# Fitting a minibinder to the helices and loop of NtrC

This site on the DNA-binding transcriptional regulator NtrC, from Pseudomonadota, poses a mixed chemical problem. A binder must cover a serine-rich helix and a proline-bearing loop while accommodating lysines on one side and aspartates on the other.

Target sequence: MGIVCVIDDDASVRKSLASLLKSAGYTALPFASGEEFLASGPPDDAICVLIDLKMKGMSGLDVQRQLVQRNATVPVILMSSHGDDESVRRAFAHGAVAFLRKPFPSDDMIDLIDQIAAGGRPA

Starting minibinder: EDFEGKNTIVFSFTEEEPERLGAVARLRARAAEARRQGFEADFYVFYDLKAERFILAFAFRPRQ

Structure prediction before any mutation:
């Protein structure tokens, strides 16, 4: 199994997702902000990153744009409790592999990550 | 909670409970089994910061 980064400014979301990822056999690396995540950068062996769209400071779209500018190839999954169609469209235009509306079924997330870890793309 | 073919089971755990990760893994397996049996099955993991407890919810219904 591998490393999954979780970027969300909501501590309850970080804790619940970390527990879920650990139960599926992944290592969760939580970050409270886009700035914190970008200062560290994704580990070279990270399977993917889960990024909340609406955060204090940098938004998830801002983080995604920075990853593209840095030529990062790590797959990006965006999450939001509030996703309008335009935000979703922009996320996919910038190369996100999936979008999850919170609260999402836990298996939706795990299944996506399992597929990415196996080298596949979400159906 | 048996509303029109949808059932919800809710569990609550302290952050330090050693069975927490096992419960999540078992619920994931149960959801997968329910789907193999022809159900729509979902589970959710939440954390309540105020109560300092994990909340696990399992929801299922027959597929249409």
């Amino acid at each position: 199994m591998g490393i999954v980064c979780v970027i969300d400014d909501d501590a309850s979301v970080r804790k619940s997702l970390a527990s879920l990822l650990k139960s599926a056999g992944y290592t969760a690396l939580p970050f409270a902000s886009g700035e914190e995540f970008l200062a560290s950068g994704p580990p070279d062996d990270a399977i993917c990153v889960l990024i909340d769209l609406k955060m204090k400071g940098m938004s998830g779209l801002d983080v995604q744009r920075q990853l593209v500018q840095r030529n990062a190839t790590v797959p990006v999954i965006l999450m939001s409790s509030h996703g309008d169609d335009e935000s979703v469209r922009r996320a996919f235009a910038h190369g996100a592999v999936a979008f999850l509306r919170k609260p999402f079924p836990s298996d939706d997330m795990i299944d996506l990550i399992d597929q990415i870890a196996a080298g596949g793309r979400p159906a | 909670e048996d509303f029109e073919g949808k059932n919800t089971i809710v569990f609550s755990f302290t952050e330090e409970e050693p069975e927490r990760l096992g419960a999540v893994a078992r619920l994931r397996a149960r959801a997968a089994e329910a789907r193999r049996q022809g159900f729509e099955a979902d589970f959710y993991v939440f954390y309540d910061l105020k109560a300092e407890r994990f909340i696990l919810a399992f929801a299922f219904r027959p597929r249409q």

Strand 2 of this 64-residue binder runs from the target's P103–P105 loop to the helix carrying target S12 and S16, with binder helices 1 and 2 alongside. All structures and outcomes here are computed, and none has been checked by experiment. Each step modifies the incumbent, the best design so far.

## Step 1: V24I+Y44W

Consider V24I+Y44W, which is predicted to improve binding. On helix 2, the larger isoleucine keeps valine's contact with target S23 and also reaches S19. On strand 2, tryptophan covers target P103, F104 and P105 as tyrosine does, adding a hydrogen bond to the F104 backbone. Either could account for the gain, and both carry forward.

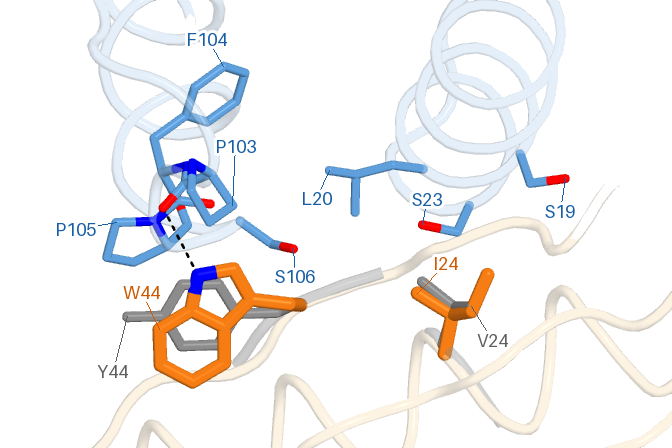
V24I+Y44W near target S19, L20, S23 and P103–S106, with old side chains gray, new ones orange and target residues blue. Each close-up shows one of several predicted models, with close polar atoms joined by dashes; only those that persist from model to model count as bonds in the text.

## Step 2: F43L

In the F43L variant, predicted recognition of the target is far better. This strand 2 position keeps its backbone hydrogen bonds to target S106 but stops packing against L20 and S106. Binder R28 now rests against target S106 and loses its salt bridge to D114, while binder W44 and V45 each lose a hydrogen bond. Lost contacts hardly explain a gain, but perhaps phenylalanine crowds this spot. L43 stays.

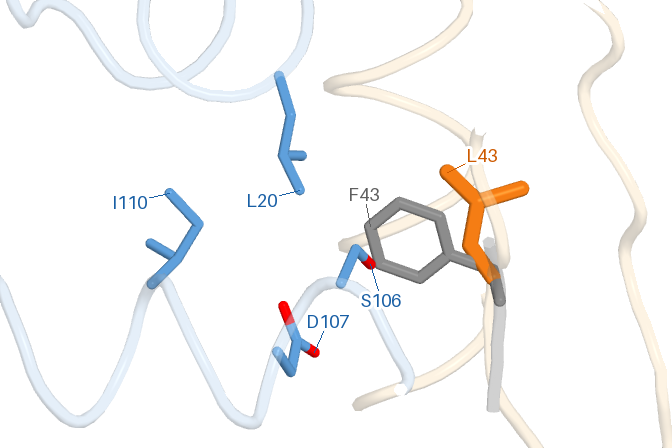
F43L beside target L20, S106, D107 and I110.

## Step 3: E1N+W44Y

What E1N+W44Y does is boost predicted binding. Neither residue at the binder's N-terminus steadily touches the target, and the restored tyrosine covers the same three loop residues as tryptophan. The contacts leave the gain unexplained, and both replacements join the incumbent.

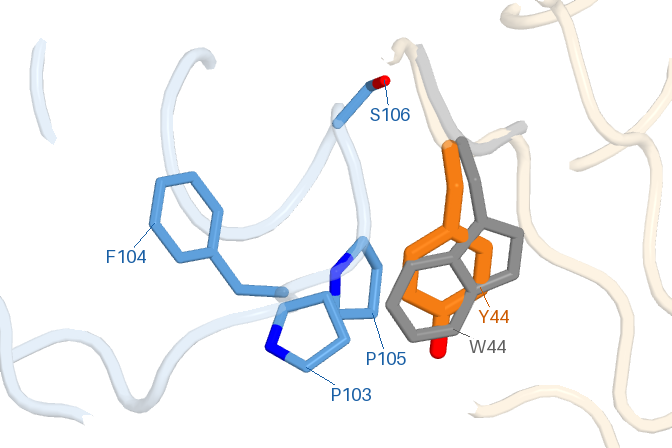
W44Y beside target P103–S106.

## Step 4: N7D+R20E

With N7D+R20E, the binder is predicted to be far looser than the incumbent. Beforehand, N7 on strand 1 has no steady contact, while R20 on helix 1 hydrogen-bonds to target S19. The variant cannot be placed reliably, so its contacts are unknown. Added negative charge may be unfavorable, and the pair is dropped.

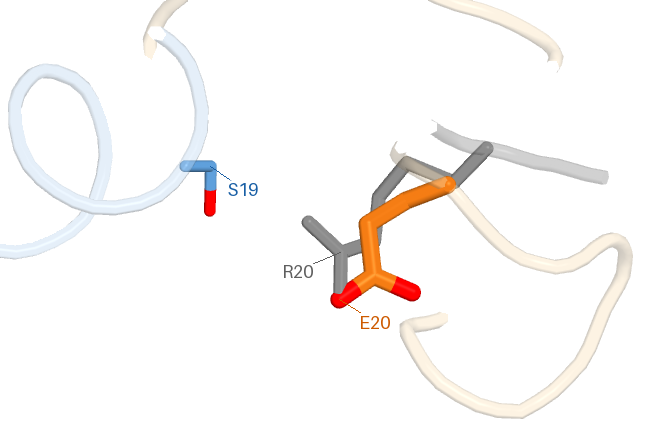
R20E with target S19.

## Step 5: R20N+Y47I

Carrying R20N+Y47I, the binder is expected to attach far less firmly. Besides the arginine, it loses a strand 2 tyrosine that lies against target S12, K15 and S16 and makes a backbone hydrogen bond to S12. Isoleucine may cover that helix poorly, but no dependable arrangement emerges to show this. The incumbent stands.

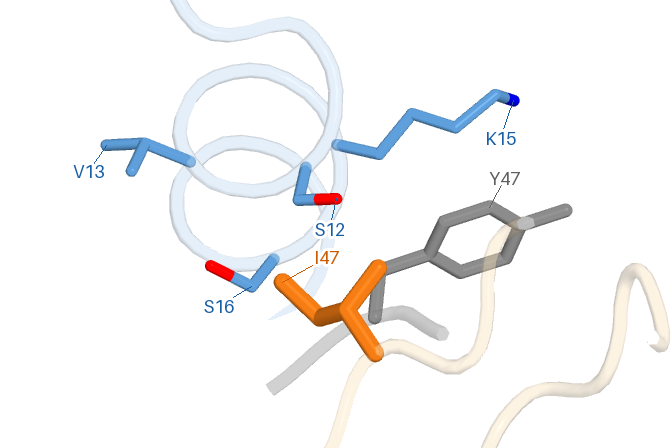
Y47I, with the variant laid onto the earlier design's pose, near target S12, V13, K15 and S16.

## Step 6: D42I+L49Y

The prediction for D42I+L49Y is a large setback. On strand 2, isoleucine keeps aspartate's contact with target P105 but removes a charge. In the binder loop, leucine touches target A11 and S12, whereas tyrosine touches only A11. The ring may fit awkwardly, though either replacement could be responsible. Neither is kept.

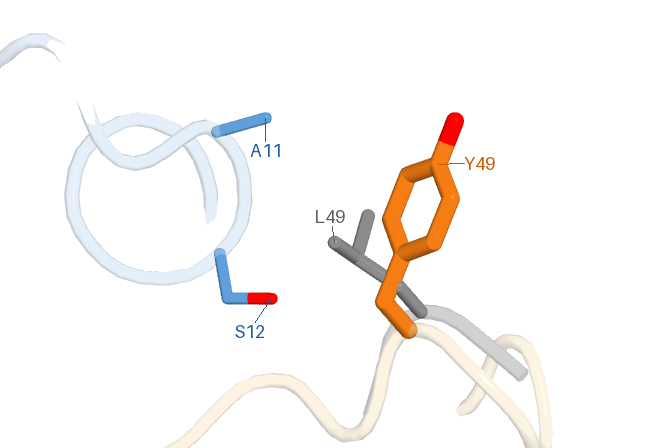
L49Y beside target A11 and S12.

## Step 7: R20E+L43M

Consider R20E+L43M, which greatly worsens predicted binding. In the incumbent, R20 hydrogen-bonds to target S19 and the L43 backbone to target S106. Methionine could in principle keep those backbone bonds, but the variant's placement is too uncertain to reveal what fails. Both replacements are discarded.

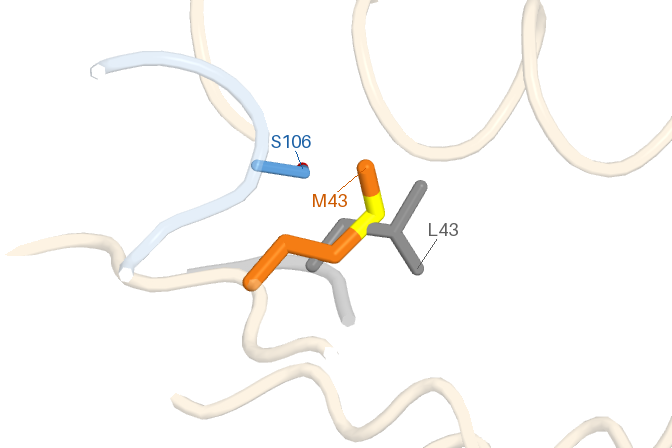
L43M with target S106.

## Step 8: N1S+A34M+F58L

In the N1S+A34M+F58L variant, modelled recognition is better. These positions, at the N-terminus, on helix 2 and on strand 3, make no steady target contact before or after. An effect on the binder's own packing is plausible but unproven. All three carry forward.

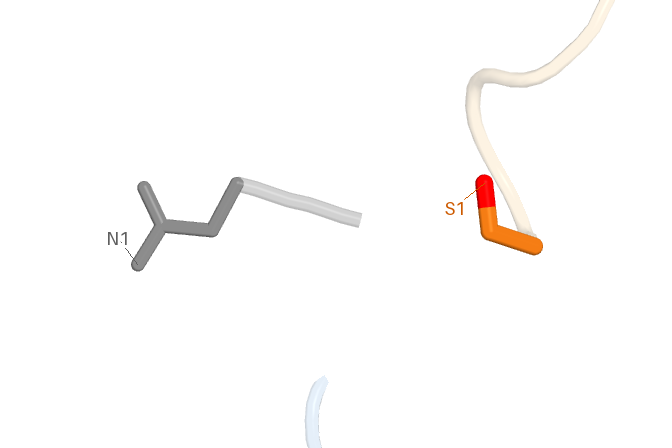
N1S, with the old binder laid onto the new pose and no target residue close enough to draw.

## Step 9: Y44F+L56F

What Y44F+L56F does is reduce predicted binding. Without its hydroxyl, ring 44 still covers target P103–P105, and position 56 on strand 3 remains without a steady contact. Binder I24 and Y47 even gain contacts with target L20 and S16, respectively. The interface offers no clear cause, and the incumbent stays.

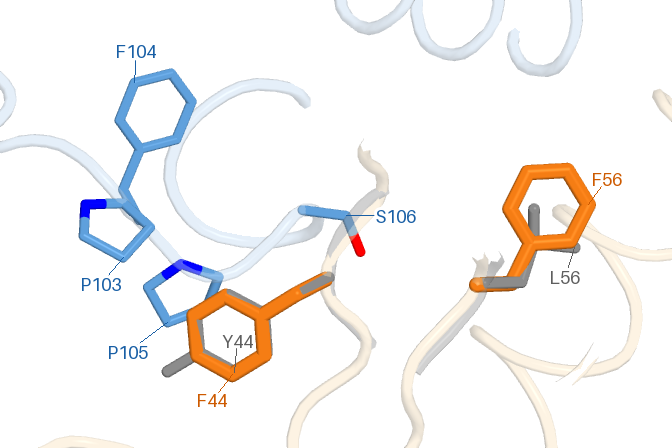
Y44F+L56F with target P103–S106.

## Step 10: R20E+E40D

With R20E+E40D, the binder is computed to be looser than the incumbent. Glutamate preserves arginine's hydrogen bond to target S19, and position 40 on strand 2 has no steady contact either way. Binder E17 gains a salt bridge to target K22, while binder F54 loses contact with target S16. Keeping the S19 bond is apparently insufficient, and the pair is set aside.

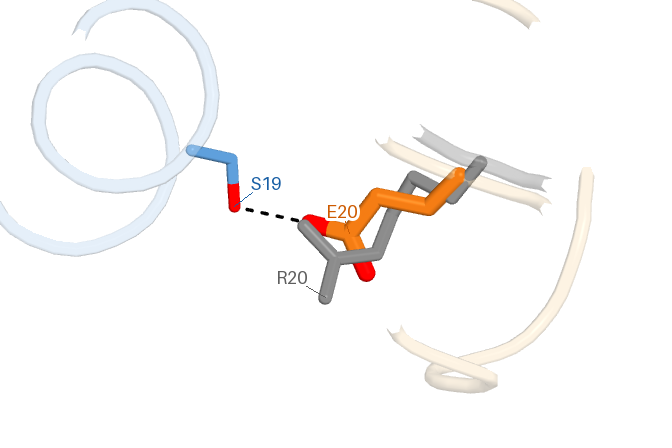
R20E beside target S19.

## Step 11: E15F+L43Y+Y47L

Carrying E15F+L43Y+Y47L, the binder is expected to hold far less firmly. E15F removes the helix 1 charge that pairs with target K15, L43Y returns a ring beside target S106, and Y47L removes one from target S12 and K15. Each could hurt, but no reliable complex is modelled, and none is retained.

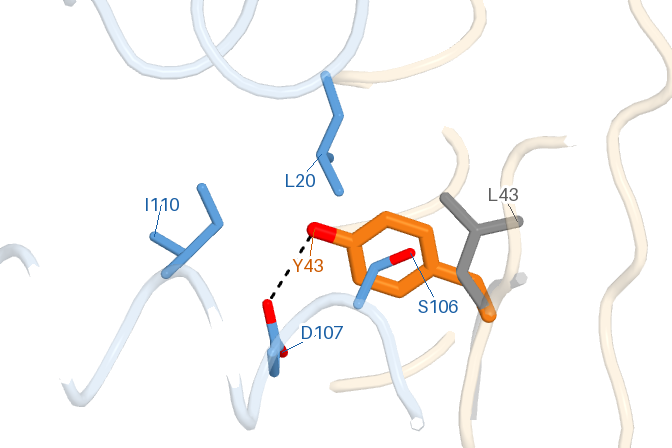
L43Y with target L20, S106, D107 and I110.

## Step 12: L21I+Y47F

The prediction for L21I+Y47F is a roughly neutral change. On helix 1, isoleucine touches target S19, K22 and S23 just as leucine does, and binder I24 gains contact with target L20. Phenylalanine keeps tyrosine's contacts with target S12 and K15, suggesting that the hydroxyl is dispensable. The incumbent remains.

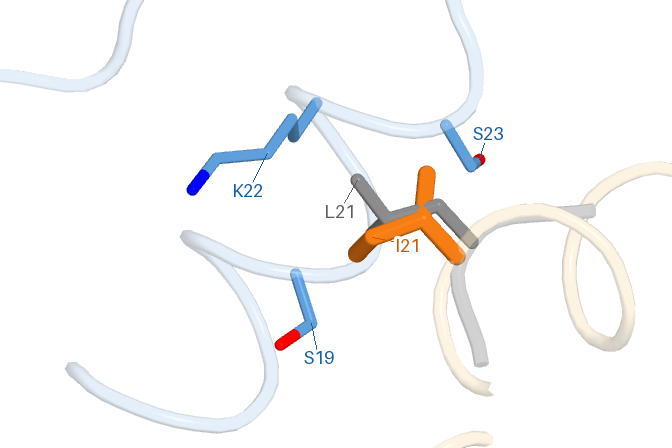
L21I beside target S19, K22 and S23.

## Step 13: D42E+A51R

Consider D42E+A51R, which leaves predicted binding about the same. The longer acid still meets target P105 but approaches the like charges of D107 and D108, with no evident net cost. Binder loop position 51 finds no steady partner before or after. Neither replacement is adopted.

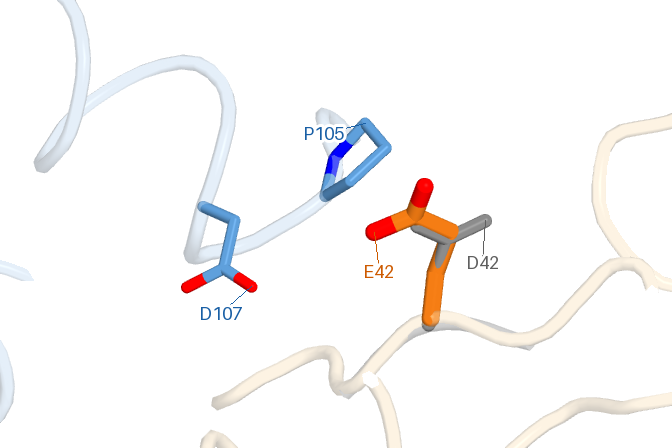
D42E near target P105 and D107.

## Step 14: D2P+P18L

In the D2P+P18L variant, predicted recognition is better. Near the N-terminus, proline settles against target P103, which aspartate only grazes. On helix 1, the new leucine brushes target S19, where P18 has no steady contact.

Binder E19 gains a salt bridge to target K22, and binder I24 and Y47 reach target L20 and S16, respectively. Meanwhile, binder R20 loses its hydrogen bond to target S19, and binder L21 leaves target S19 and K22. The benefit may come from nonpolar packing, a resettled helix or both. Both replacements are kept.

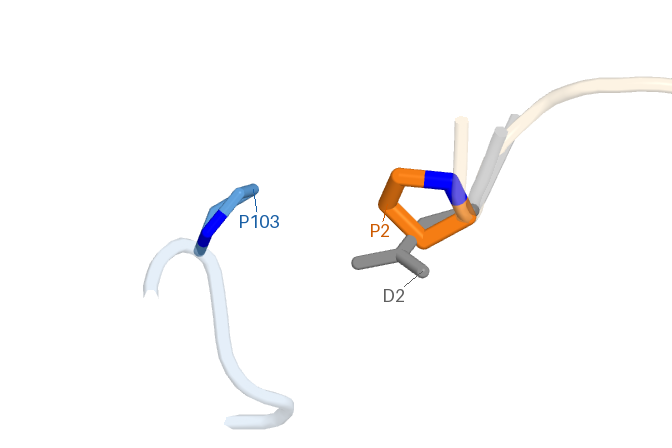
D2P beside target P103.

## Step 15: I24T+V45E

What I24T+V45E does is weaken predicted binding. The smaller threonine retains target L20 and S23 but loses S19. On strand 2, valine lightly touches target S16, L20 and S106, whereas glutamate hydrogen-bonds to S19. That bond may not repay the cost of partly burying a charge and shedding nonpolar surface. The incumbent holds.

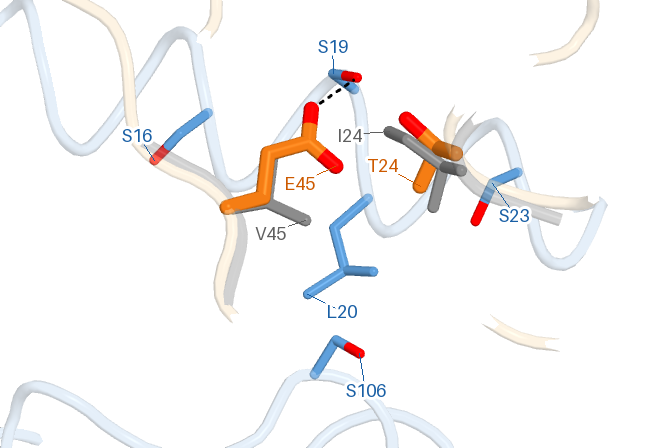
I24T+V45E near target S16, S19, L20, S23 and S106.

## Step 16: L43T+Y44F

With L43T+Y44F, the binder is predicted to be on par with the incumbent. Threonine keeps the backbone hydrogen bonds to target S106 and adds one through its side chain, while phenylalanine covers target P103–P105 like tyrosine. Both may be harmless, or their effects may cancel. Neither carries forward.

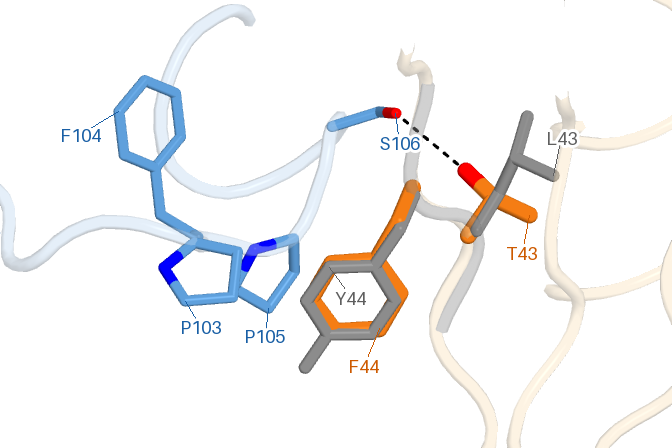
L43T+Y44F beside target P103–S106.

## What this target wants from a binder

The best design comes from step 14 and has a confidently modelled interface. It differs from the start by E1S+D2P+P18L+V24I+A34M+F43L+F58L and is predicted to bind far better.

Final sequence: SPFEGKNTIVFSFTEEELERLGAIARLRARAAEMRRQGFEADLYVFYDLKAERFILALAFRPRQ

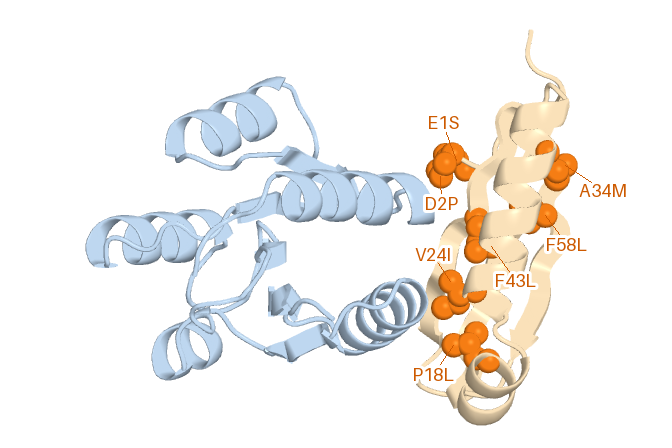
The final complex, with the target pale blue, the binder pale orange and side chains that differ from the start as orange spheres.

The predictions favor an interface built on binder strand 2. Position 43 bonds through its backbone to target S106, and leucine over phenylalanine there is the only preference isolated by a single replacement. Threonine also appears tolerable. Aromatic rings at binder 44 and 46, joined by P2, cover the target's proline loop. Against the serine-rich helix, the favored binder places rings at 47 and 54 and aliphatic side chains at 24 and 49. Complementary charges flank these contacts, with binder E15 and E19 meeting target K15 and K22, and binder R28 and R35 meeting target D107.

The predictions argue against a ring at binder position 43. More tentatively, because these changes come in combinations, they disfavor replacing R20, losing the charge at 15 or the ring at 47, making 24 and 45 polar, and pairing D42I with L49Y or Y44F with L56F.